Target, a putative acetyltransferase from Sinomicrobium (possibly one domain of it): MKDTYVVVSAEEEDFDEIVEVWEASVRATHHFLKEEDIGFFRPLIRSTYLKMLDVRVIKGQDDSILAFTGISGSSIEMLFIHPDTRGTGLGKKLLNYAIAEAGAFRVDVNEANFQARGFYEYMGFKVTGRSELDSTGKPYPILHMELNSMKHTYTTHS

Starting design, a 64-residue minibinder: EVDEDDPSKYTRVEAIPYKDKKTGEIRFLLIFESKDGSKTVKDVSAEELKEYRKKFEIRFNLLI

Predicted complex (target, then binder):
Amino acid sequence: MKDTYVVVSAEEEDFDEIVEVWEASVRATHHFLKEEDIGFFRPLIRSTYLKMLDVRVIKGQDDSILAFTGISGSSIEMLFIHPDTRGTGLGKKLLNYAIAEAGAFRVDVNEANFQARGFYEYMGFKVTGRSELDSTGKPYPILHMELNSMKHTYTTHS
Amino acid sequence: EVDEDDPSKYTRVEAIPYKDKKTGEIRFLLIFESKDGSKTVKDVSAEELKEYRKKFEIRFNLLI
Repeated sequence: MKDTYVVVSAEEEDFDEIVEVWEASVRATHHFLKEEDIGFFRPLIRSTYLKMLDVRVIKGQDDSILAFTGISGSSIEMLFIHPDTRGTGLGKKLLNYAIAEAGAFRVDVNEANFQARGFYEYMGFKVTGRSELDSTGKPYPILHMELNSMKHTYTTHS
Repeated sequence: EVDEDDPSKYTRVEAIPYKDKKTGEIRFLLIFESKDGSKTVKDVSAEELKEYRKKFEIRFNLLI
């Protein structure tokens, strides 16, 4: 039964596998990242970021981690789907969890990541700002996005 | 400088990691953006970052 995917809290013993999901995902979708960028972020994510974020995972039937999200306050800081499971609705499930259960309404996306931007726009986020430099100080602009659901009933079925 | 007693003064706080060339330590530049668009920057250790996170929502921009 494929509709039994549940979002659960990550435990520290999950962190190595979470980093593998992150790496597999960015290698499949962020072709402009250099090996040195991945090499810089991989240990930083493993040793620091995963311990600081509210990390939730979706596990498959074999207990493997298929997707994860990292939330801090009102912001979704990480949301990554293992590339072998893309197109199966896991991204939507994690995002709905972050919105409904964690109260998150902000996300930042790389401007060049048109697929991710389209996903968040489809889910109701809109661009509210822009930074010229990414988190490593490189000229890969970041779009600031916020969920538009704060408007009550003025939007129709858009 | 940074008004740590009034977090609502700031519209966005970002953490940008870097590696200290001399020590190899991972440090963070915290960028505090005020409502008028002006920015204040503080250079902090990972331990100091934990203390700032108690008072501020800090963005890491990890959807790269």

The site spanned target helices bearing Trp22, Phe40, Phe41, Leu44, Tyr49, Met52 and Tyr120, strands bearing Glu77, Met78, Phe80, Asp108 and His144, and loops around His30 and Ser135. The binder met it mainly with its first strand and C-terminal tail. All structures and binding outcomes here came from computation, and none was tested experimentally. Each mutant was built on, and compared with, the reference, meaning the best design up to that point.

Mutant 1 combined Pro17 to Leu, Arg53 to Asp and Phe60 to Val, and predicted affinity fell sharply. Binder Pro17 had rested on target Phe40 and Leu44, helical Arg53 had hydrogen-bonded to target Met52 and Ser72, and Phe60 in the tail had lain against target Tyr49 and Met52. No reliable pose emerged, leaving the responsible mutation unclear.

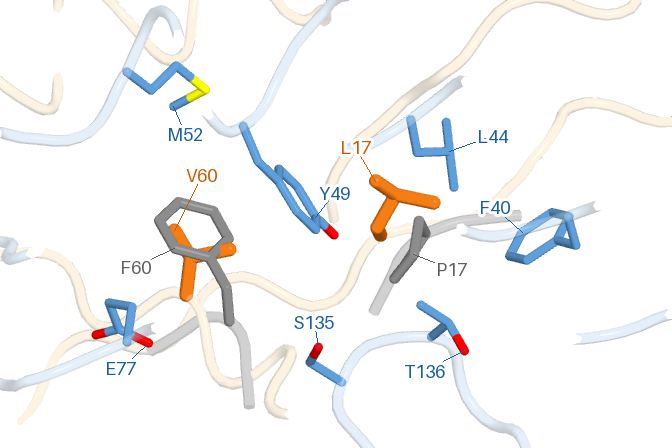
Pro17 to Leu and Phe60 to Val near target Phe40, Leu44, Tyr49 and Met52, with old side chains gray, new ones orange and target residues blue. The close-ups each come from a single predicted structure, whose polar contacts are dashed; the description keeps to bonds found in a majority of the models.

Mutant 2, Glu14 to Ile with Glu57 to Asp, was disfavored by the calculation. Ile14, on the first strand, could not keep the hydrogen bond to target Ser131. The shorter Asp57 still bonded to target Ser74 but lost the salt bridge to Arg106. Binder Arg12 also lost its bridge to target Asp108, so the cost may have been shared among polar contacts.

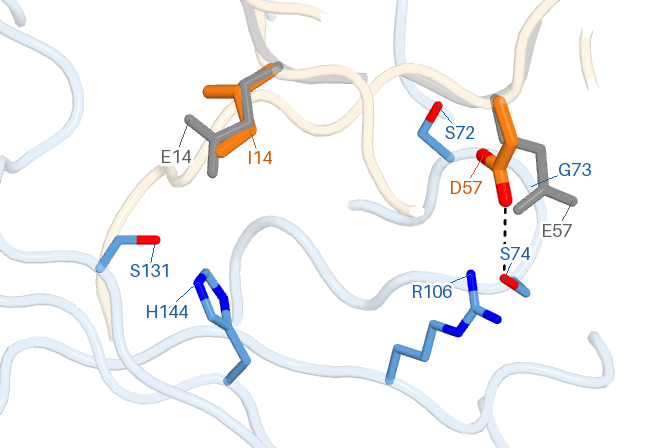
Glu57 to Asp and Glu14 to Ile, with target Ser74, Arg106 and Ser131.

Mutant 3 carried Arg12 to Lys and Leu63 to Ile and was predicted to destabilize the complex. Arg12 had paired with target Asp108 and hydrogen-bonded to His144, whereas Lys, without the broad guanidinium group, held neither. Leu63 had nestled among target Met78, Phe80 and Tyr120, its backbone paired with Glu77. The beta-branched Ile lay instead by target Phe41, Asp134 and Ile142.

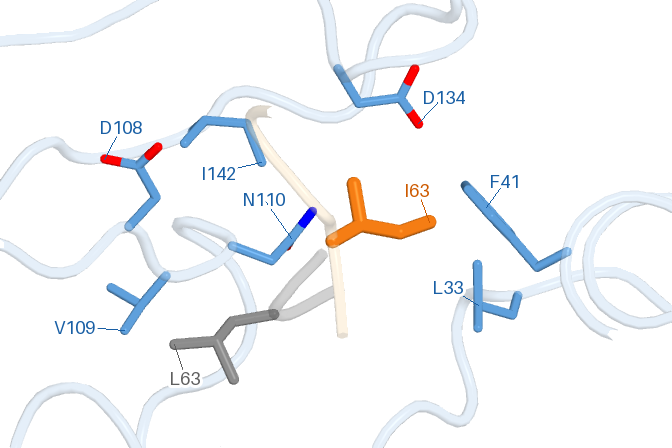
Leu63 to Ile, with target Phe41, Asp134 and Ile142.

With Phe28 to His and Glu33 to Thr, both on the second strand, predicted affinity rose in mutant 4. His28 kept a ring against target Tyr49 and added a hydrogen bond to it, while binder Pro17 gained contact with target Phe41. Position 33 had no lasting target contact either way, making His28 the likelier contributor, though it was not tested alone. This became the reference.

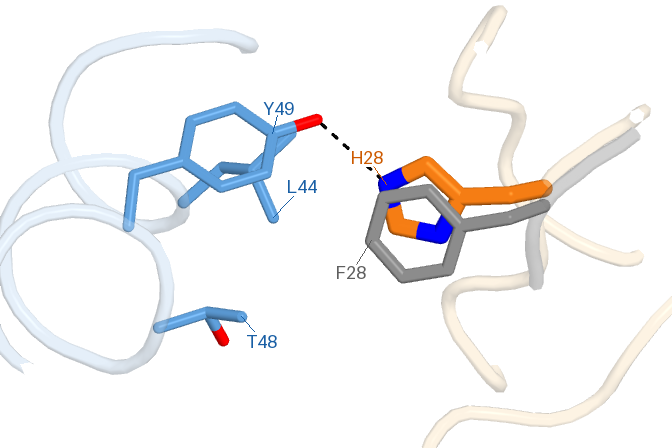
Phe28 to His, with target Leu44, Thr48 and Tyr49.

Mutant 5 brought together Glu57 to Asp, Leu63 to Phe and Ile64 to Gln, and the calculation favored it. The tail rearranged. Phe63 settled among target Trp22, His30, Leu33 and Phe41, surroundings well suited to an aromatic ring. Gln64 left the spot Ile had held by target Phe41 and took over Leu63's place near Phe80, hydrogen-bonding to Tyr120 and the backbone of Ile76 and Asn110. The new tail probably outweighed Asp57's loss of bonds to target Ser74 and Arg106. All three mutations were carried forward.

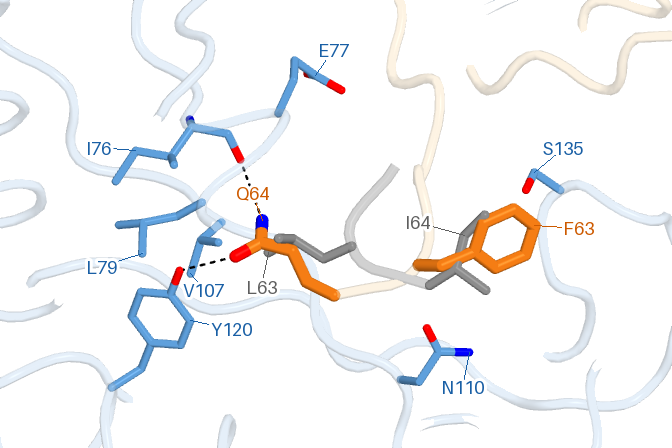
Leu63 to Phe and Ile64 to Gln, with target Ile76, Asn110 and Tyr120.

Glu14 to Ile and Pro17 to Gln, in mutant 6, were strongly disfavored by the calculation. The reference's contacts at these positions were a hydrogen bond to target Ser131 and packing against Phe40, Phe41 and Leu44, but the mutant could not be placed with confidence. Ile14 had accompanied a milder loss earlier, which cast suspicion on replacing a rigid proline with a flexible, polar residue at a hydrophobic patch.

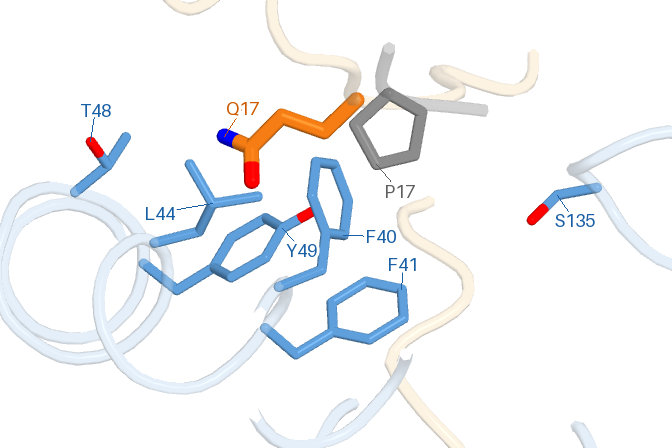
Pro17 to Gln, with target Phe40, Phe41 and Leu44.

For mutant 7, Glu14 to Phe, Arg53 to Asn and Asn61 to Gln, predicted affinity fell. Phe14 traded the bond to target Ser131 for packing against Asp134 and Ser135, polar partners for a nonpolar ring. Asn53 still held target Met52 and bonded to Ser72, and Gln61 added contacts with target Glu77 and Asp108. The contacts did not readily explain the decline.

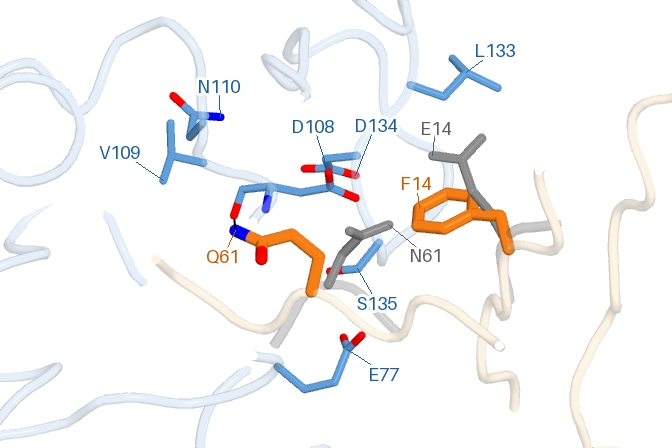
Asn61 to Gln and Glu14 to Phe, with target Glu77, Asp108, Asp134 and Ser135.

Mutant 8, Ala46 to Leu in the helix and Ile58 to Phe in the tail, was predicted to stabilize the complex. Leu46 only grazed target Thr48, and Phe58, like Ile before it, stayed at the fringe near target Glu77. Binder Arg53 and Asp57 gained hydrogen bonds to target Ser72, and binder Leu49 packed against target Met52, though some contacts lapsed elsewhere. The larger side chains may have acted indirectly, by adjusting how helix and tail sat. This became the reference.

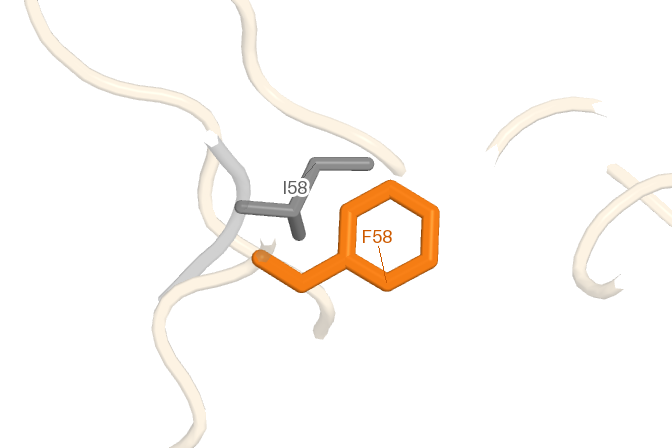
Ile58 to Phe, with no target residue near enough to be drawn.

Ile16 to Gln and Lys55 to Tyr left predicted affinity about unchanged in mutant 9. Gln16 gave up the packing on target Ser135 and merely brushed Asp134, while helix position 55 made no lasting contact with either side chain. Neither position seemed to contribute much, and the reference was kept.

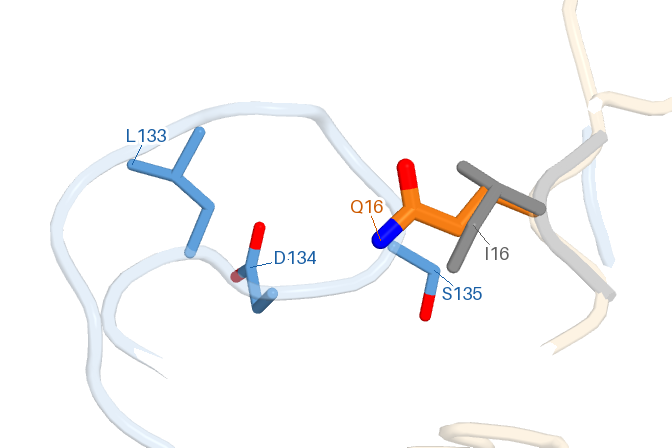
Ile16 to Gln, with target Leu133, Asp134 and Ser135.

Mutant 10 paired Arg12 to Lys with Lys50 to Pro, and predicted affinity dropped steeply. Lys12 again failed to hold target Asp108 and His144, and binder Arg59 lost its links to target Ser75 and Glu77. Pro50 pressed on target Met52, which Lys had only skimmed, but proline lacks the backbone NH a helix needs and may have added strain.

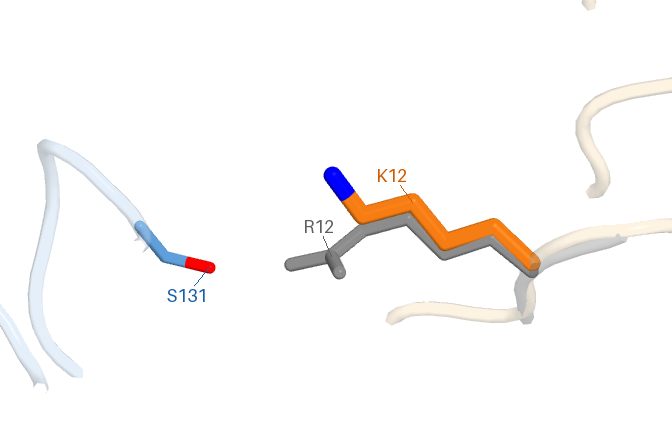
Arg12 to Lys near target Ser131, with the old binder laid onto the new pose.

In mutant 11, Pro17 to Met and Asp57 to Gln were predicted to destabilize the complex greatly. Met17 kept target Phe40 and Phe41 and reached Tyr49 and Thr136, but left Leu44. Gln57 lost the hold on target Ser72, and binder Arg12 lost its bonds to target Asp108 and His144. The longer residue at 17 may have shifted the strand that also carried Arg12.

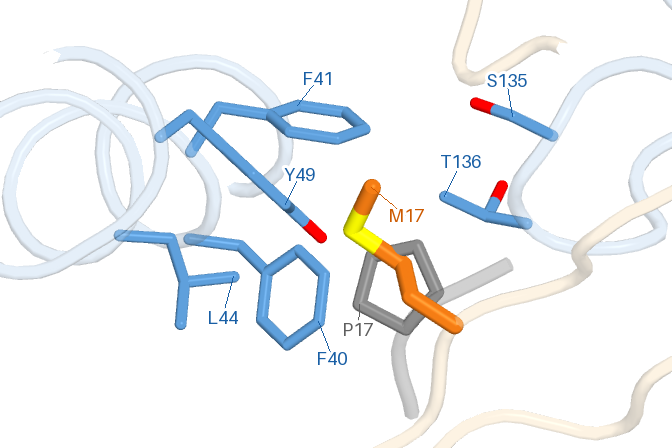
Pro17 to Met, with target Phe40, Phe41, Leu44 and Tyr49.

The calculation disfavored mutant 12, Lys50 to Leu with Leu62 to His. Leu62 had filled a hydrophobic recess of target Phe41, Ile45, Tyr49 and Met78, with a backbone bond to Trp22. The more polar His made no lasting contact, and Leu50's new packing on target Met52 apparently did not compensate.

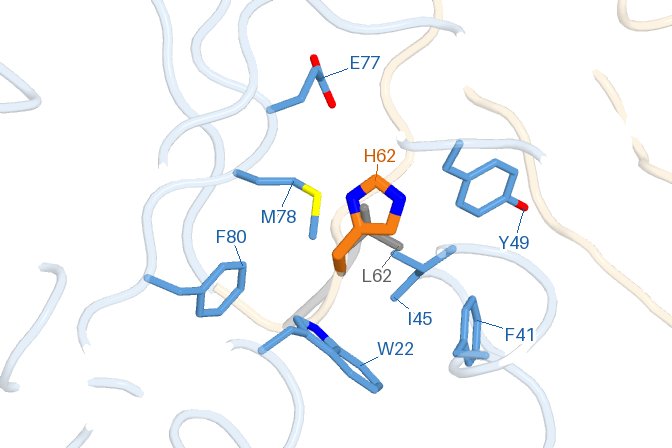
Leu62 to His, with target Trp22, Phe41, Ile45, Tyr49 and Met78.

Predicted affinity fell for mutant 13, Pro7 to His with Gln64 to Trp. Loop position 7 stayed clear of the target. Trp64 kept a bond to the backbone of target Asp108 and touched Val109, but lost Gln's bonds to Leu79, Asn110 and Tyr120, while binder Leu62 lost target Trp22 and Ile45. The indole was probably too bulky for a space that had suited a slim amide.

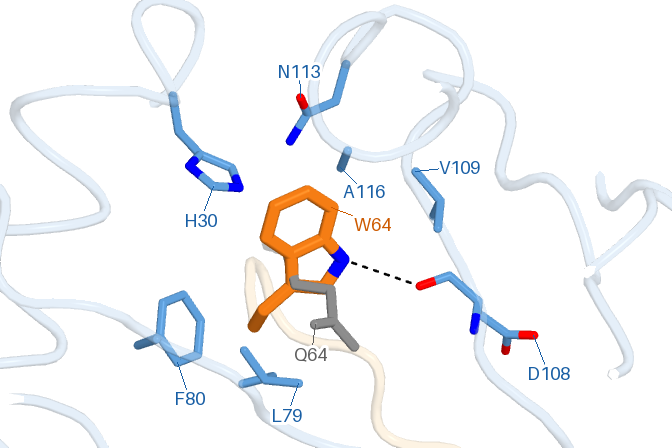
Gln64 to Trp, with target Leu79, Phe80, Asp108 and Val109.

Mutant 14, Thr11 to Ser with Asp57 to Glu, was essentially neutral in the calculation. Ser11 shed only marginal first-strand contacts with target Arg106 and Tyr154. Glu57 kept the hydrogen bond to target Ser72, suggesting that either acid could serve here. The reference stayed.

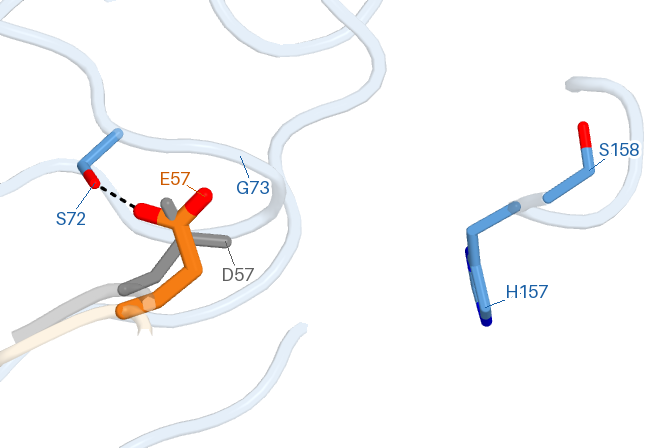
Asp57 to Glu, with target Ser72 and Gly73.

Pro17 to Phe and Asn61 to Leu made up mutant 15, whose predicted affinity fell markedly. Phe17 left target Phe40, Phe41 and Leu44 for Thr48, Tyr49 and Met52, and binder Ile26 and His28 lost target Phe40 and Tyr49, respectively. Leu61 kept its backbone bond to target Ser135 but exchanged Ile142 for Asp108. Hydrophobicity alone seemed unable to replace proline's compact shape.

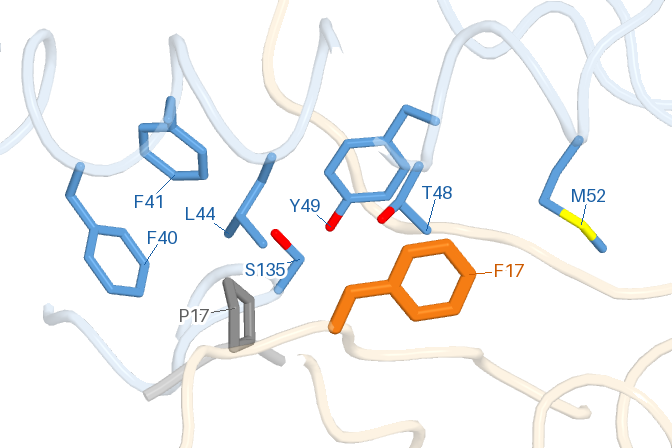
Pro17 to Phe, with target Phe40, Leu44, Thr48, Tyr49 and Met52.

Mutant 16, with Ile26 to Arg, Lys55 to Arg and Gln64 to Val, was heavily disfavored by the calculation. Arg26 put a charge on the second strand beside target Phe40 and Leu44, replacing Ile's packing on Phe40 with a bond to its backbone. Position 55 remained out of contact. Val64 touched target Met78 and Tyr120 but made none of Gln's hydrogen bonds, and the neighboring tail residues loosened. Either interface mutation could have been costly.

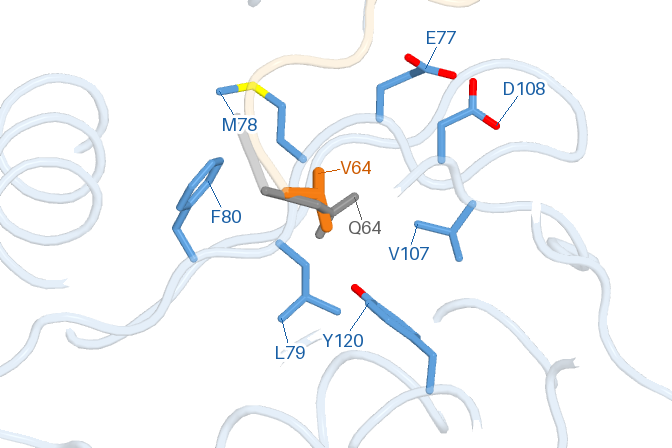
Gln64 to Val, with target Met78, Leu79, Phe80 and Tyr120.

Glu14 to Lys with Leu62 to Pro, mutant 17, was predicted to destabilize the complex. Lys14 bonded to the backbone of target Leu133, where Glu had only brushed Ser131. Pro62 kept most of Leu's contacts but no longer reached target Tyr49, and binder His28 lost its packing on that residue too. Proline perhaps underfilled the recess.

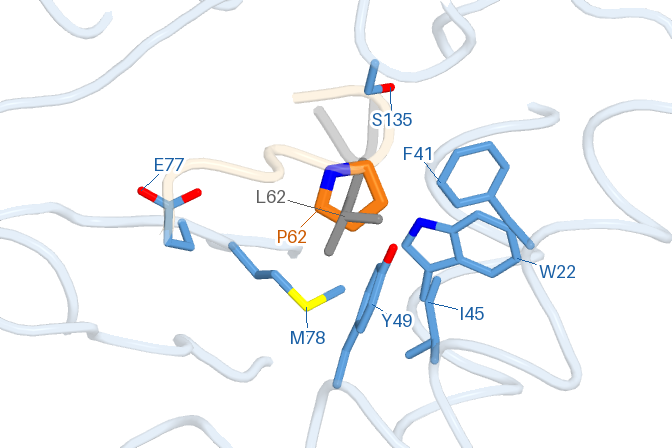
Leu62 to Pro, with target Trp22, Phe41, Ile45, Tyr49 and Met78.

Mutant 8 was the best design overall, with a confidently modelled interface and much higher predicted affinity than the start. It carried Phe28 to His, Glu33 to Thr, Ala46 to Leu, Glu57 to Asp, Ile58 to Phe, Leu63 to Phe and Ile64 to Gln.

Final design: EVDEDDPSKYTRVEAIPYKDKKTGEIRHLLIFTSKDGSKTVKDVSLEELKEYRKKFDFRFNLFQ

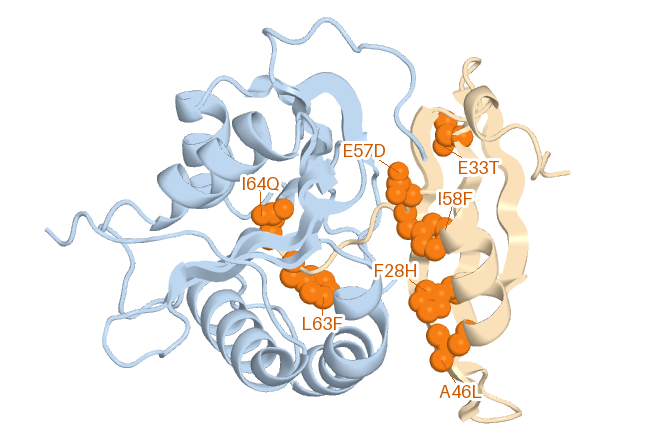
The whole final complex, with the target pale blue, the binder pale orange and side chains differing from the start as orange spheres.

Mutations always came in groups, so preferences at single positions were inferred. The predictions favored a tail with Leu62 in the target's Phe41, Ile45 and Met78 recess, an aromatic Phe63 by target Trp22 and His30, and a slim, polar Gln64 bonding to target Tyr120 and nearby backbone. On the binder's strands, they favored compact Pro17 and nonpolar Ile26 against target Phe40 and Leu44, and a hydrogen-bonding ring, His28, at target Tyr49. Binder Arg12 and Arg59 met the target's acidic Asp108 and Glu77, while Arg53 and an acid at 57 held target Ser72. Binder positions 11, 16 and 55 appeared tolerant.

The calculation disfavored every mutant that replaced Pro17, always strongly. It also argued against Lys at 12, Ile, Phe or Lys at 14, Arg at 26, Pro in the helix at 50, His or Pro at 62, and Trp or Val at 64.